# A helical minibinder against an AsnC family transcriptional regulator

The starting design is a 65-residue, three-helix minibinder that lays its first two helices against an AsnC family transcriptional regulator. All structures and binding outcomes here are computed predictions, with no experiment behind them.

Target sequence: MVETVDHLHLVDVAILNALQEDGRMVYADLARHAGMSDSACLRRVKQLEAKGIIERYGAFVDQKAVGLPLNVFLTVTLTSQAEHALREFEADIASVAEVMECFLMTGTADYLIRLVARDVDDLESLHARKLTRLKHVARVTSSIAMRQVVKRSRLPLRP

Starting design: GRDELLARYMELVEQYGPLMDDDEKDEFVELFEDYAENGADSGDPEAEARFEAALAAILERAEAR

Structure prediction before any mutation:
């Protein structure tokens, strides 16, 4: 379980900002950046990891460079709001590797989904093979993003 | 505000970090965190003076080495 921002010290923000910029930064450089000893820095990083504030480490991969340039947004309305219908739909959507994010929404649509694809033909194929199999779907509306105006991975931490 | 406090922290680290050993750095971090939590924006006109004096003491000991 992740602790709230109310328990995040200013020095922890400095550590997190540095790691969000360069997650491969060695502890000696991180400690120097954060103004603390190597041992104190390591202890702080391990605490942030244990609390789940540092969720995971990974590489950010350029979608165009790896041939998945298309971002498609789906809005989904289910046939039922019953708890089992939500659970079954969510289980189905979790199995689709091309789905990057899926949010249960307030408002007119039940879910907002971002998925990635190679092109429009790939999207059509994905729809035919995987999206038609989603349980409890009443309506799906898709919108292809024309341009990604902002792509940001670093959270704007409030100290 | 806290944005200003973070900026000040990073400036102090850049300016004085190279002068402090590990124990002094850890003391400095603890001092600044206490100031940030309890002294800054408290309305206490002496909180800044106490912070500055404690920091000066750390730096004086570092210089004496």
């Amino acid at each position: 379980m992740v602790e709230t921002v109310d328990h995040l010290h200013l020095v922890d923000v400095a550590i997190l900002n540095a790691l969000q910029e360069d997650g491969r930064m060695v502890y000696a450089d991180l400690a120097r950046h954060a103004g603390m000893s190597d041992s104190a820095c390591l202890r702080r990083v391990k605490q942030l990891e244990a609390k789940g504030i540092i969720e995971r480490y990974g590489a950010f991969v350029d979608q165009k460079a790896v041939g998945l340039p298309l971002n498609v947004f789906l809005t989904v309305t289910l046939t039922s709001q019953a708890e089992h219908a939500l659970r079954e739909f969510e289980a189905d959507i979790a199995s689709v590797a091309e789905v990057m994010e899926c949010f249960l929404m307030t408002g007119t649509a039940d879910y907002l989904i971002r998925l990635v694809a190679r092109d429009v033909d790939d999207l059509e194929s994905l729809h035919a093979r995987k999206l038609t199999r989603l349980k409890h779907v009443a309506r799906v509306t898709s919108s292809i993003a024309m341009r990604q105006v902002v792509k940001r991975s670093r959270l704007p931490l409030r100290p | 505000g806290r944005d200003e406090l973070l900026a000040r922290y990073m400036e102090l680290v850049e300016q004085y970090g190279p002068l402090m050993d590990d124990d002094e750095k850890d003391e400095f971090v603890e001092l600044f965190e206490d100031y940030a939590e309890n002294g800054a924006d408290s309305g206490d006109p002496e909180a800044e003076a106490r912070f500055e004096a404690a920091l000066a003491a750390i730096l004086e000991r570092a210089e004496a080495r």

On binder helix 1, Arg2, Leu5 and Leu6 gather around target Leu10, with Arg2 and Leu6 also reaching the target's last residue, Pro159. Binder Tyr9, Met10 and Val13 continue across target Val11 and the stretch from His33 to Gly35. On helix 2, binder Asp22, Lys25 and Asp26 meet the target loop from Gly35 to Ser37, while binder Val29, Glu33 and Ala36 lead back toward target His9, Leu10 and Val11.

Each mutant is made from, and compared with, the current lead, which at first is the starting design.

## The helix 2 face and the start of helix 1

The binder is altered by K25S and E33D, and its predicted grip on the target loosens. Binder Lys25 lies against target Gly35 and Met36, whereas serine reaches only Met36. Binder Asp33 gains a hydrogen bond to target His9 but gives up the glutamate's contact with Val11 and its salt bridge to Arg44. Lost reach is a plausible cause, though either substitution could be responsible. Neither is kept.

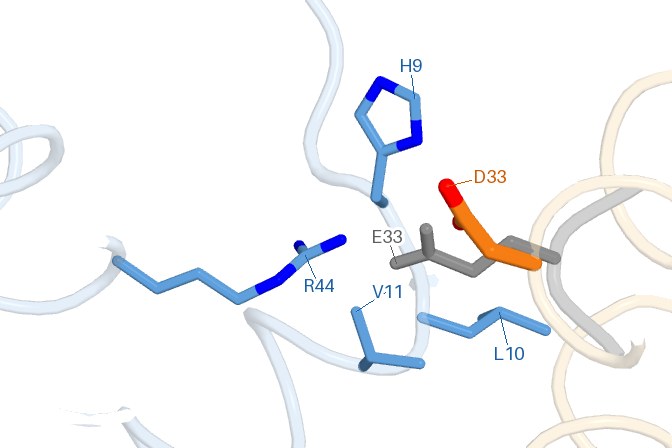
E33D beside target His9, Leu10, Val11 and Arg44, with the old side chain in gray, the new one in orange and target residues in blue. Here and below, any dashes link polar atoms that lie close in one sampled model; a bond that most other predictions lack is treated as absent in the text.

Against the target, E4A makes for an essentially unchanged binder in the prediction. Neither glutamate nor alanine at this helix 1 position holds a lasting contact with the target, which may be why the charge is dispensable. The current lead stands.

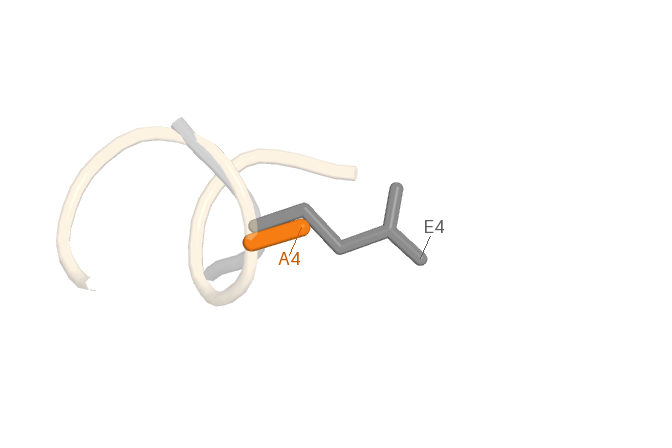
E4A, with no target residue near enough to draw.

Per the model, D26E probably impairs recognition of the target. Binder Asp26 hydrogen-bonds to both the side chain and the backbone of target Ser37, and glutamate keeps only the side-chain bond. Nearby, binder Lys25 leaves target Gly35 and binder Val29 leaves target Met36. The extra methylene appears to disturb how helix 2 sits on this loop, and Asp26 stays.

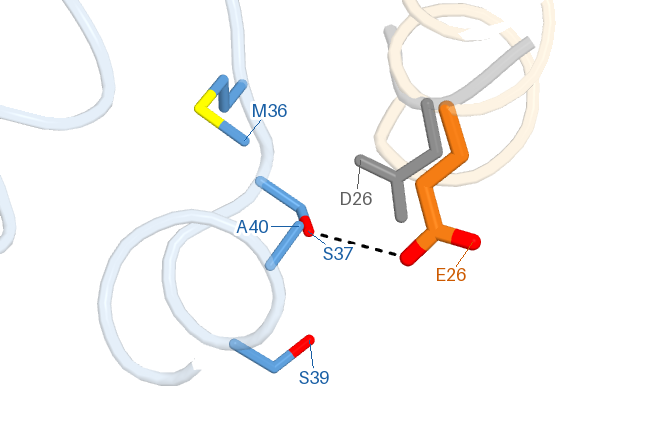
D26E with target Met36, Ser37, Ser39 and Ala40.

The bottom line on L6E is poorer predicted binding. Glutamate still touches target Leu10 and Pro159, as leucine does, but it brings a carboxylate to a largely nonpolar patch, where shedding water is probably costly. Binder Arg2, Tyr9 and Lys25 also lose some packing. The mutant is dropped.

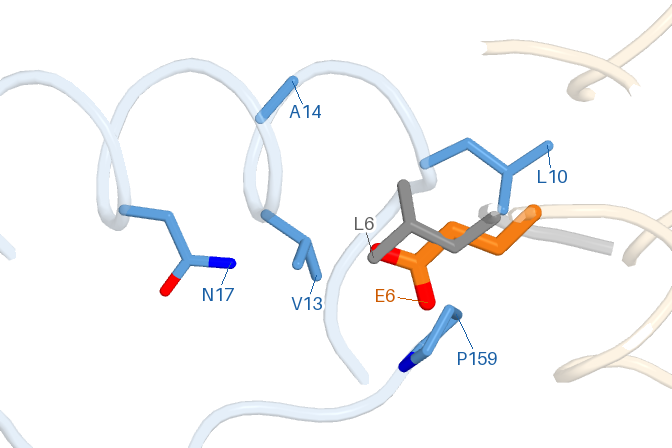
L6E facing target Leu10, Val13, Ala14, Asn17 and Pro159.

## Along target His33 to Ser37

Once D26F is introduced, the binder is predicted to bind far more loosely. Phenylalanine cannot make the aspartate's hydrogen bonds to target Ser37 and finds no stable contact in their place. Taken with D26E, this suggests that the site favors a side chain that is both short and polar. The substitution is discarded.

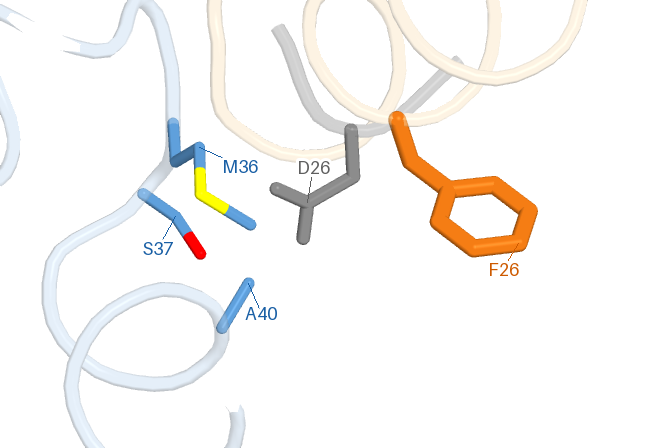
D26F beside target Met36, Ser37 and Ala40.

The binder is altered by M10S and V13L, and its modelled grip weakens greatly. In the current lead, binder Met10 rests on target His33, and binder Val13 on target Ala34 and Gly35. The mutant cannot be placed reliably on the target, so its contacts are unknown. Serine may offer too little nonpolar surface, or leucine may fit poorly against the target backbone. Neither is carried forward.

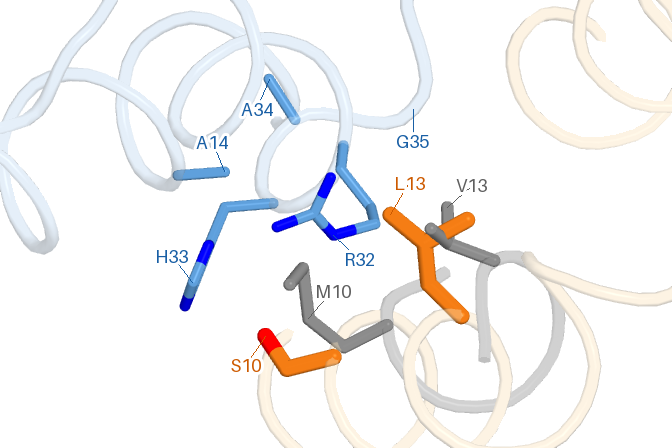
M10S and V13L with target Ala14, Arg32, His33, Ala34 and Gly35.

## The patch between target Leu10 and Pro159

Against the target, L6R makes for a far worse predicted binder. No dependable bound arrangement emerges to compare with the leucine's packing against target Leu10 and Pro159. Since both charges fare poorly at binder position 6, the likely problem is putting any charged group on this patch. Arginine is not kept.

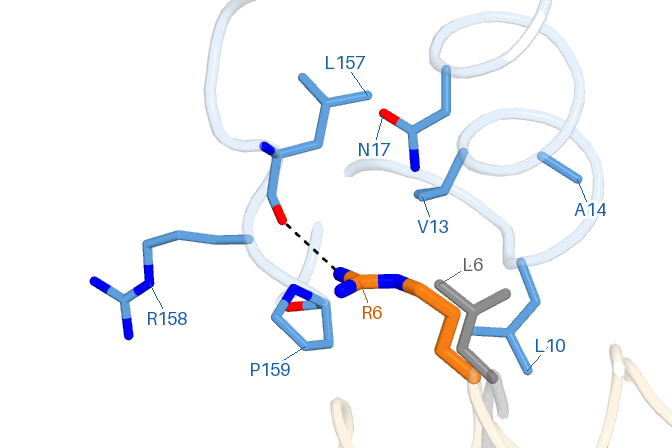
L6R among target Leu10, Val13, Ala14, Asn17 and Leu157 to Pro159.

Per the model, D3E with L6Y probably enhances recognition of the target. Binder Tyr6 keeps the leucine's contacts with target Leu10 and Pro159, extends to target Val13 and Ala14, and hydrogen-bonds to target Asn17. Binder Met10 also gains target Ala14, and binder Phe32 meets target Leu10 as binder Leu5 leaves it. Position 3 only grazes target Pro159 with either acid. The broader coverage by tyrosine is thus the likelier explanation, although the substitutions are not tested separately. This mutant becomes the current lead.

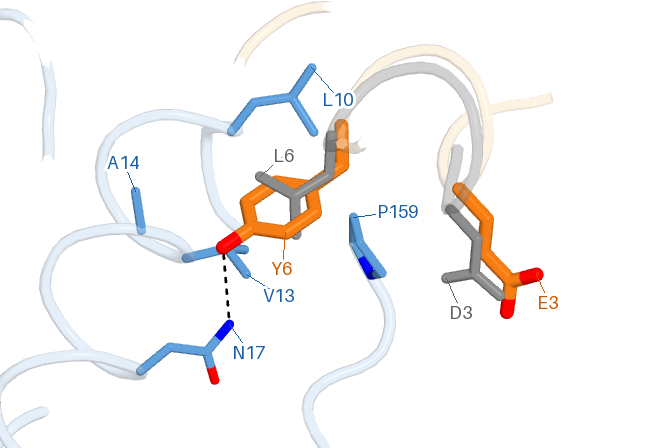
D3E and L6Y with target Leu10, Val13, Ala14, Asn17 and Pro159.

## Around the rim of helices 1 and 2

The bottom line on A7P with E24L is that predicted binding is about the same. Neither binder position engages the target before or after. Proline usually strains a helix, and some contacts do lapse: binder Arg2 with target Leu10, binder Lys25 with target Gly35, and binder Asp26 with the backbone of target Ser37. These losses carry no clear cost, and the current lead stays as it is.

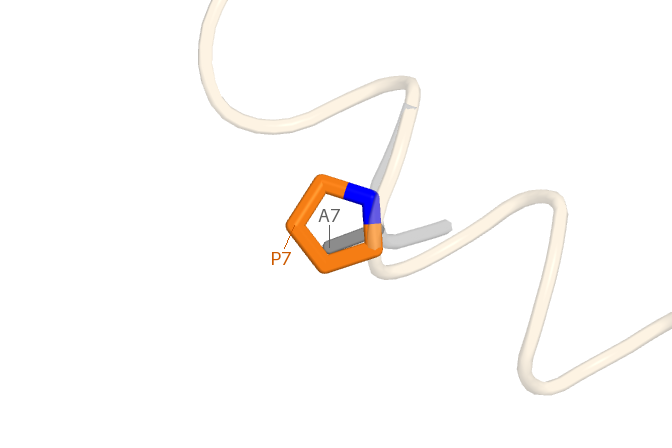
A7P, with no target residue within drawing distance.

Once E14A is in place, the binder is expected to bind much as before. Binder position 14 has no regular partner on the target with either side chain, and the rest of the interface is undisturbed. Glu14 is retained.

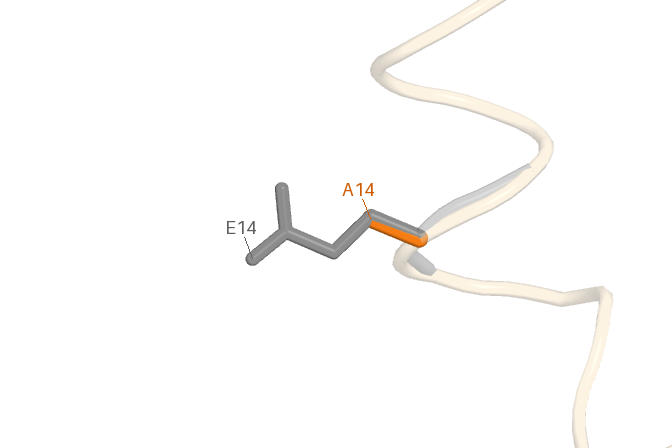
E14A, with no target residue close enough to show.

The binder is altered by E30D, and its computed grip stays roughly as it was. The substitution shortens an acidic side chain on helix 2 that makes no sustained target contact at either length. It is not carried forward.

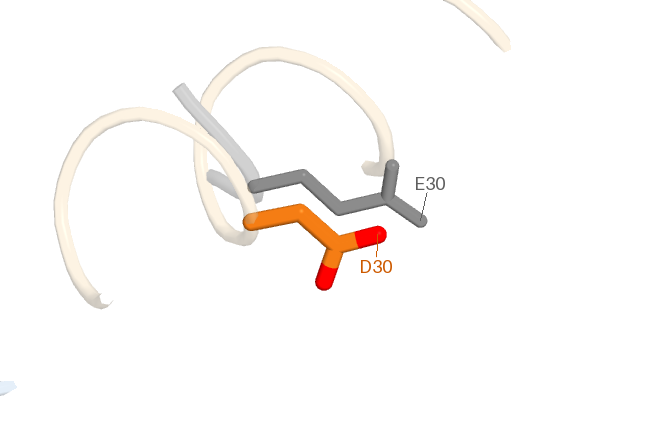
E30D, with the target too distant to be drawn.

## The middle of helix 1 and outlying helix 3

Against the target, M10E with V13I makes for a much worse binder in the model. Binder Met10 lies against target Ala14 and His33, and glutamate holds neither. Binder Ile13 keeps target Gly35 but loses the valine's contact with Ala34. Both mutants at this pair of positions make residue 10 polar and enlarge residue 13, so the two effects cannot be separated. Met10 and Val13 remain in the binder.

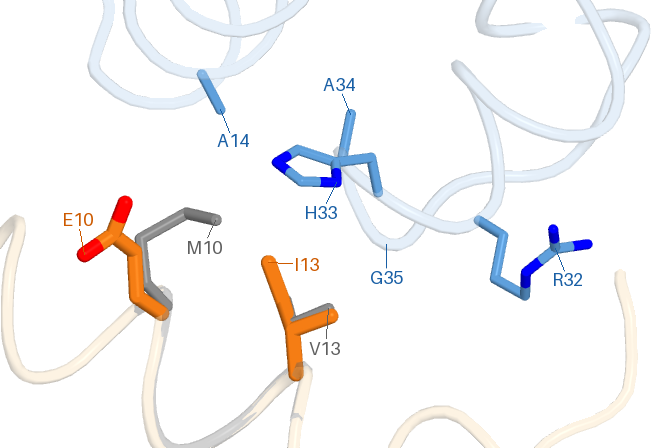
M10E and V13I beside target Ala14 and Arg32 to Gly35.

Per the model, Y6M probably impairs recognition of the target. Methionine still touches target Leu10, Val13, Ala14 and Pro159, but the hydrogen bond to Asn17 is gone and binder Met10 slips off target Ala14. The cost could come from the missing bond or from trading a flat, rigid ring for a flexible chain. Tyr6 stays.

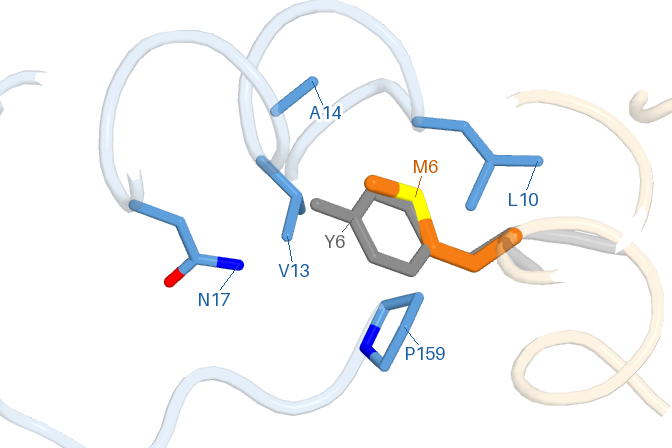
Y6M facing target Leu10, Val13, Ala14, Asn17 and Pro159.

For A54G, the bottom line is predicted binding essentially unaffected. The position lies on binder helix 3 and makes no persistent target contact with either residue. Glycine generally makes a helix less stable, but no effect shows at the interface. The current lead is unchanged.

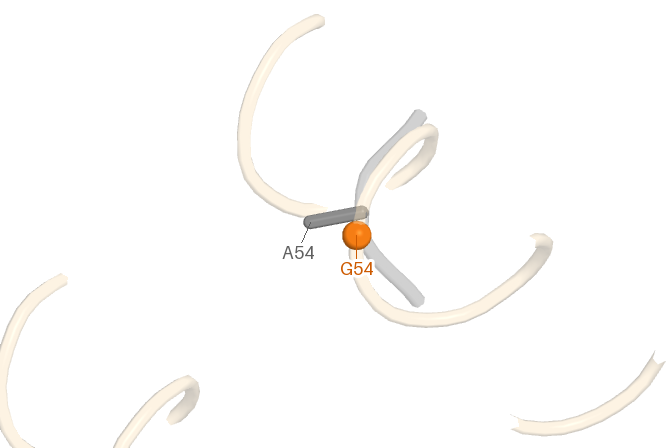
A54G, with no target residue near enough to appear.

## Near the two ends of the target chain

With Y6F and A7P introduced, the binder is predicted to bind about as before. Binder Phe6 covers the same nonpolar target residues as tyrosine, without the bond to target Asn17. The contacts lost elsewhere match those lost in the earlier A7P mutant. Set beside Y6M, this suggests that the aromatic ring matters more than its hydroxyl, though the proline complicates the comparison. Neither substitution is kept.

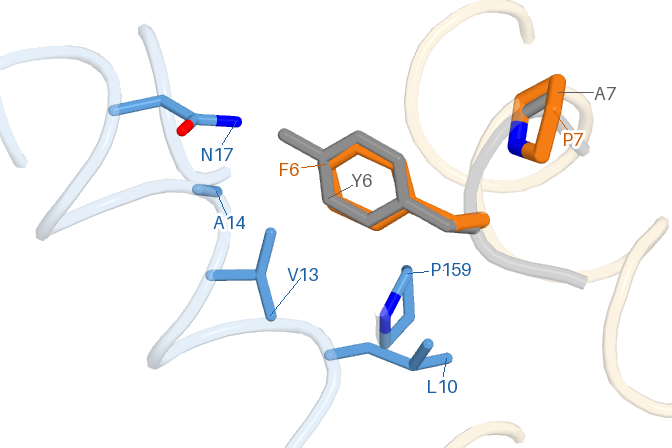
Y6F and A7P with target Leu10, Val13, Ala14, Asn17 and Pro159.

The binder is altered by R2L, and its predicted grip is thereby loosened. In the current lead, binder Arg2 lies along target His7, Leu10 and Pro159 and hydrogen-bonds to the backbones of Leu8 and Pro159. Leucine retains only the packing against Pro159. Arginine's length and hydrogen-bond donors probably let it bridge the two ends of the target chain, and it stays.

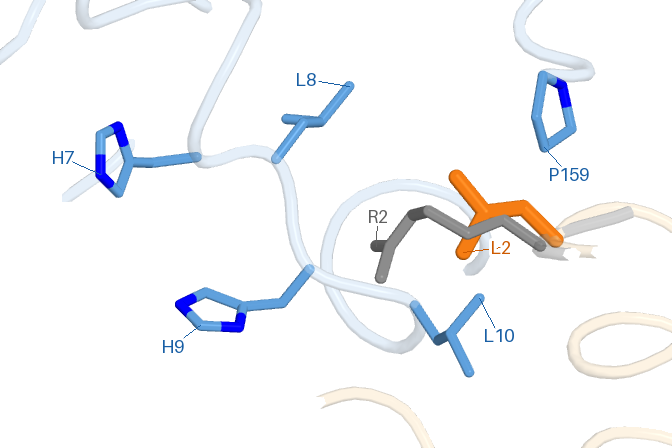
R2L beside target His7, Leu8, His9, Leu10 and Pro159.

Against the target, F28Q with E37Y makes for a binder of similar predicted strength. Binder Gln28 hydrogen-bonds to the backbone of target Gly35, which phenylalanine only brushes. Binder Tyr37 trades the glutamate's hydrogen bond to target His7 for packing against His7, His9 and Leu10 and a bond to the Leu8 backbone. Binder Glu33 gains hydrogen bonds too, but binder Arg2 loses its bonds to the target backbone and its contact with Leu10. Gains and losses may cancel, and the current lead stands.

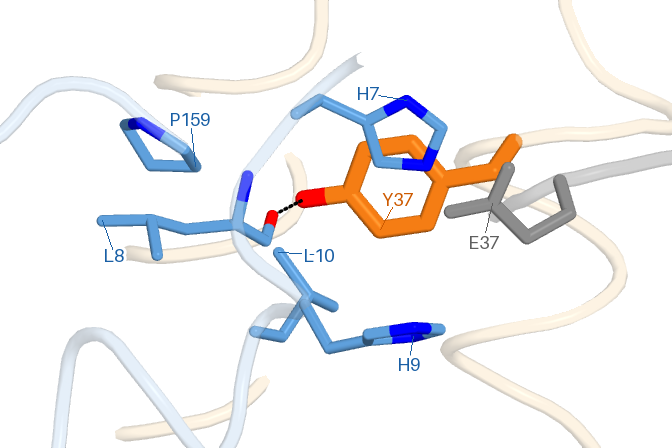
E37Y with target His7, Leu8, His9, Leu10 and Pro159.

## The end of helix 1 and the flank of helix 2

Per the model, P18G probably enhances recognition of the target. Neither residue at binder position 18 has a settled target contact. Elsewhere, binder Glu3 gains target Pro159 and binder Leu5 regains target Leu10, while binder Arg2 and Lys25 lose some packing and Asp26 loses its bond to the target Ser37 backbone. These contacts do not explain the gain, though removing proline may let the end of helix 1 relax. The mutant becomes the current lead.

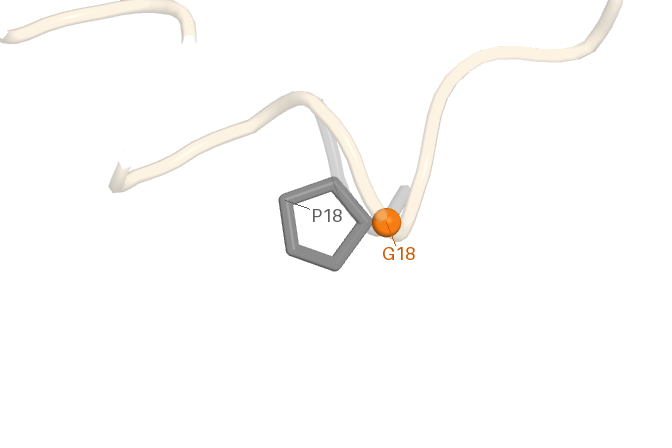
P18G, with no target residue close enough to draw.

The bottom line on F32M is improved predicted binding. Binder Phe32 rests against target Leu10, whereas methionine only skims it. However, binder Tyr9 now reaches target Leu10 and Ala14, and binder Lys25 returns to target Gly35. The slimmer, more flexible side chain may let other residues seat more closely. The substitution is kept.

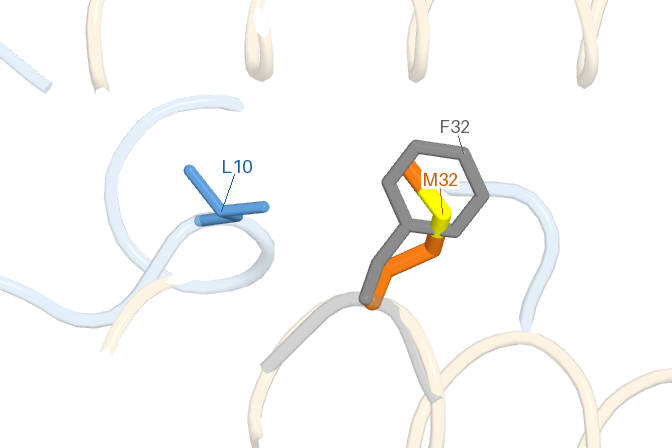
F32M beside target Leu10.

## The whole interface

The best design carries D3E, L6Y, P18G and F32M. It is predicted to bind far better than the starting design, and its interface is modelled with confidence. In this complex, binder Glu3 forms a salt bridge with target Arg158, and binder Glu33 hydrogen-bonds to the backbones of target Leu10 and Val11.

Final design: GREELYARYMELVEQYGGLMDDDEKDEFVELMEDYAENGADSGDPEAEARFEAALAAILERAEAR

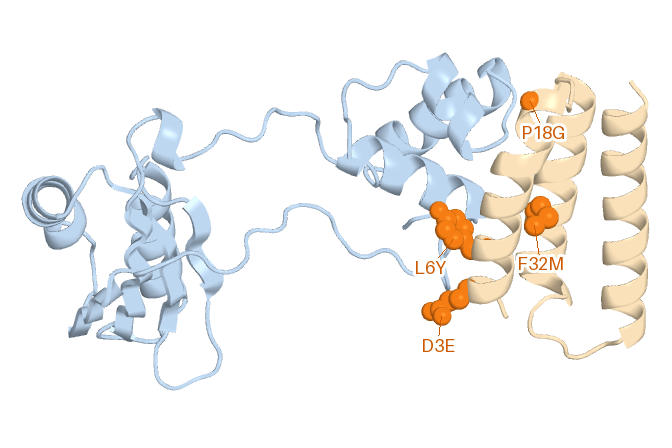
The whole final complex, with the target in pale blue, the binder in pale orange and side chains that differ from the start as orange spheres.

The predictions favor a binder that covers the nonpolar surface formed by target Leu10, Val11, Val13, Ala14 and Pro159. Binder position 6 does best with an aromatic ring, tyrosine or apparently phenylalanine, with Leu5, Tyr9, Val29 and Ala36 sharing that surface. At the edges, they favor a long hydrogen-bond donor, arginine, at binder position 2 and a short acceptor, aspartate, at position 26 opposite target Ser37. They also favor keeping binder Met10 with Val13, and Lys25 with Glu33, although these are tested only as pairs. Glycine at binder position 18 and methionine at 32 seem to help indirectly.

The changes to avoid in the binder, on these predictions, are a charge of either sign at position 6, a longer or aromatic side chain at 26, leucine at 2, shortening 25 and 33 together, and combining a polar residue at 10 with a bulkier one at 13.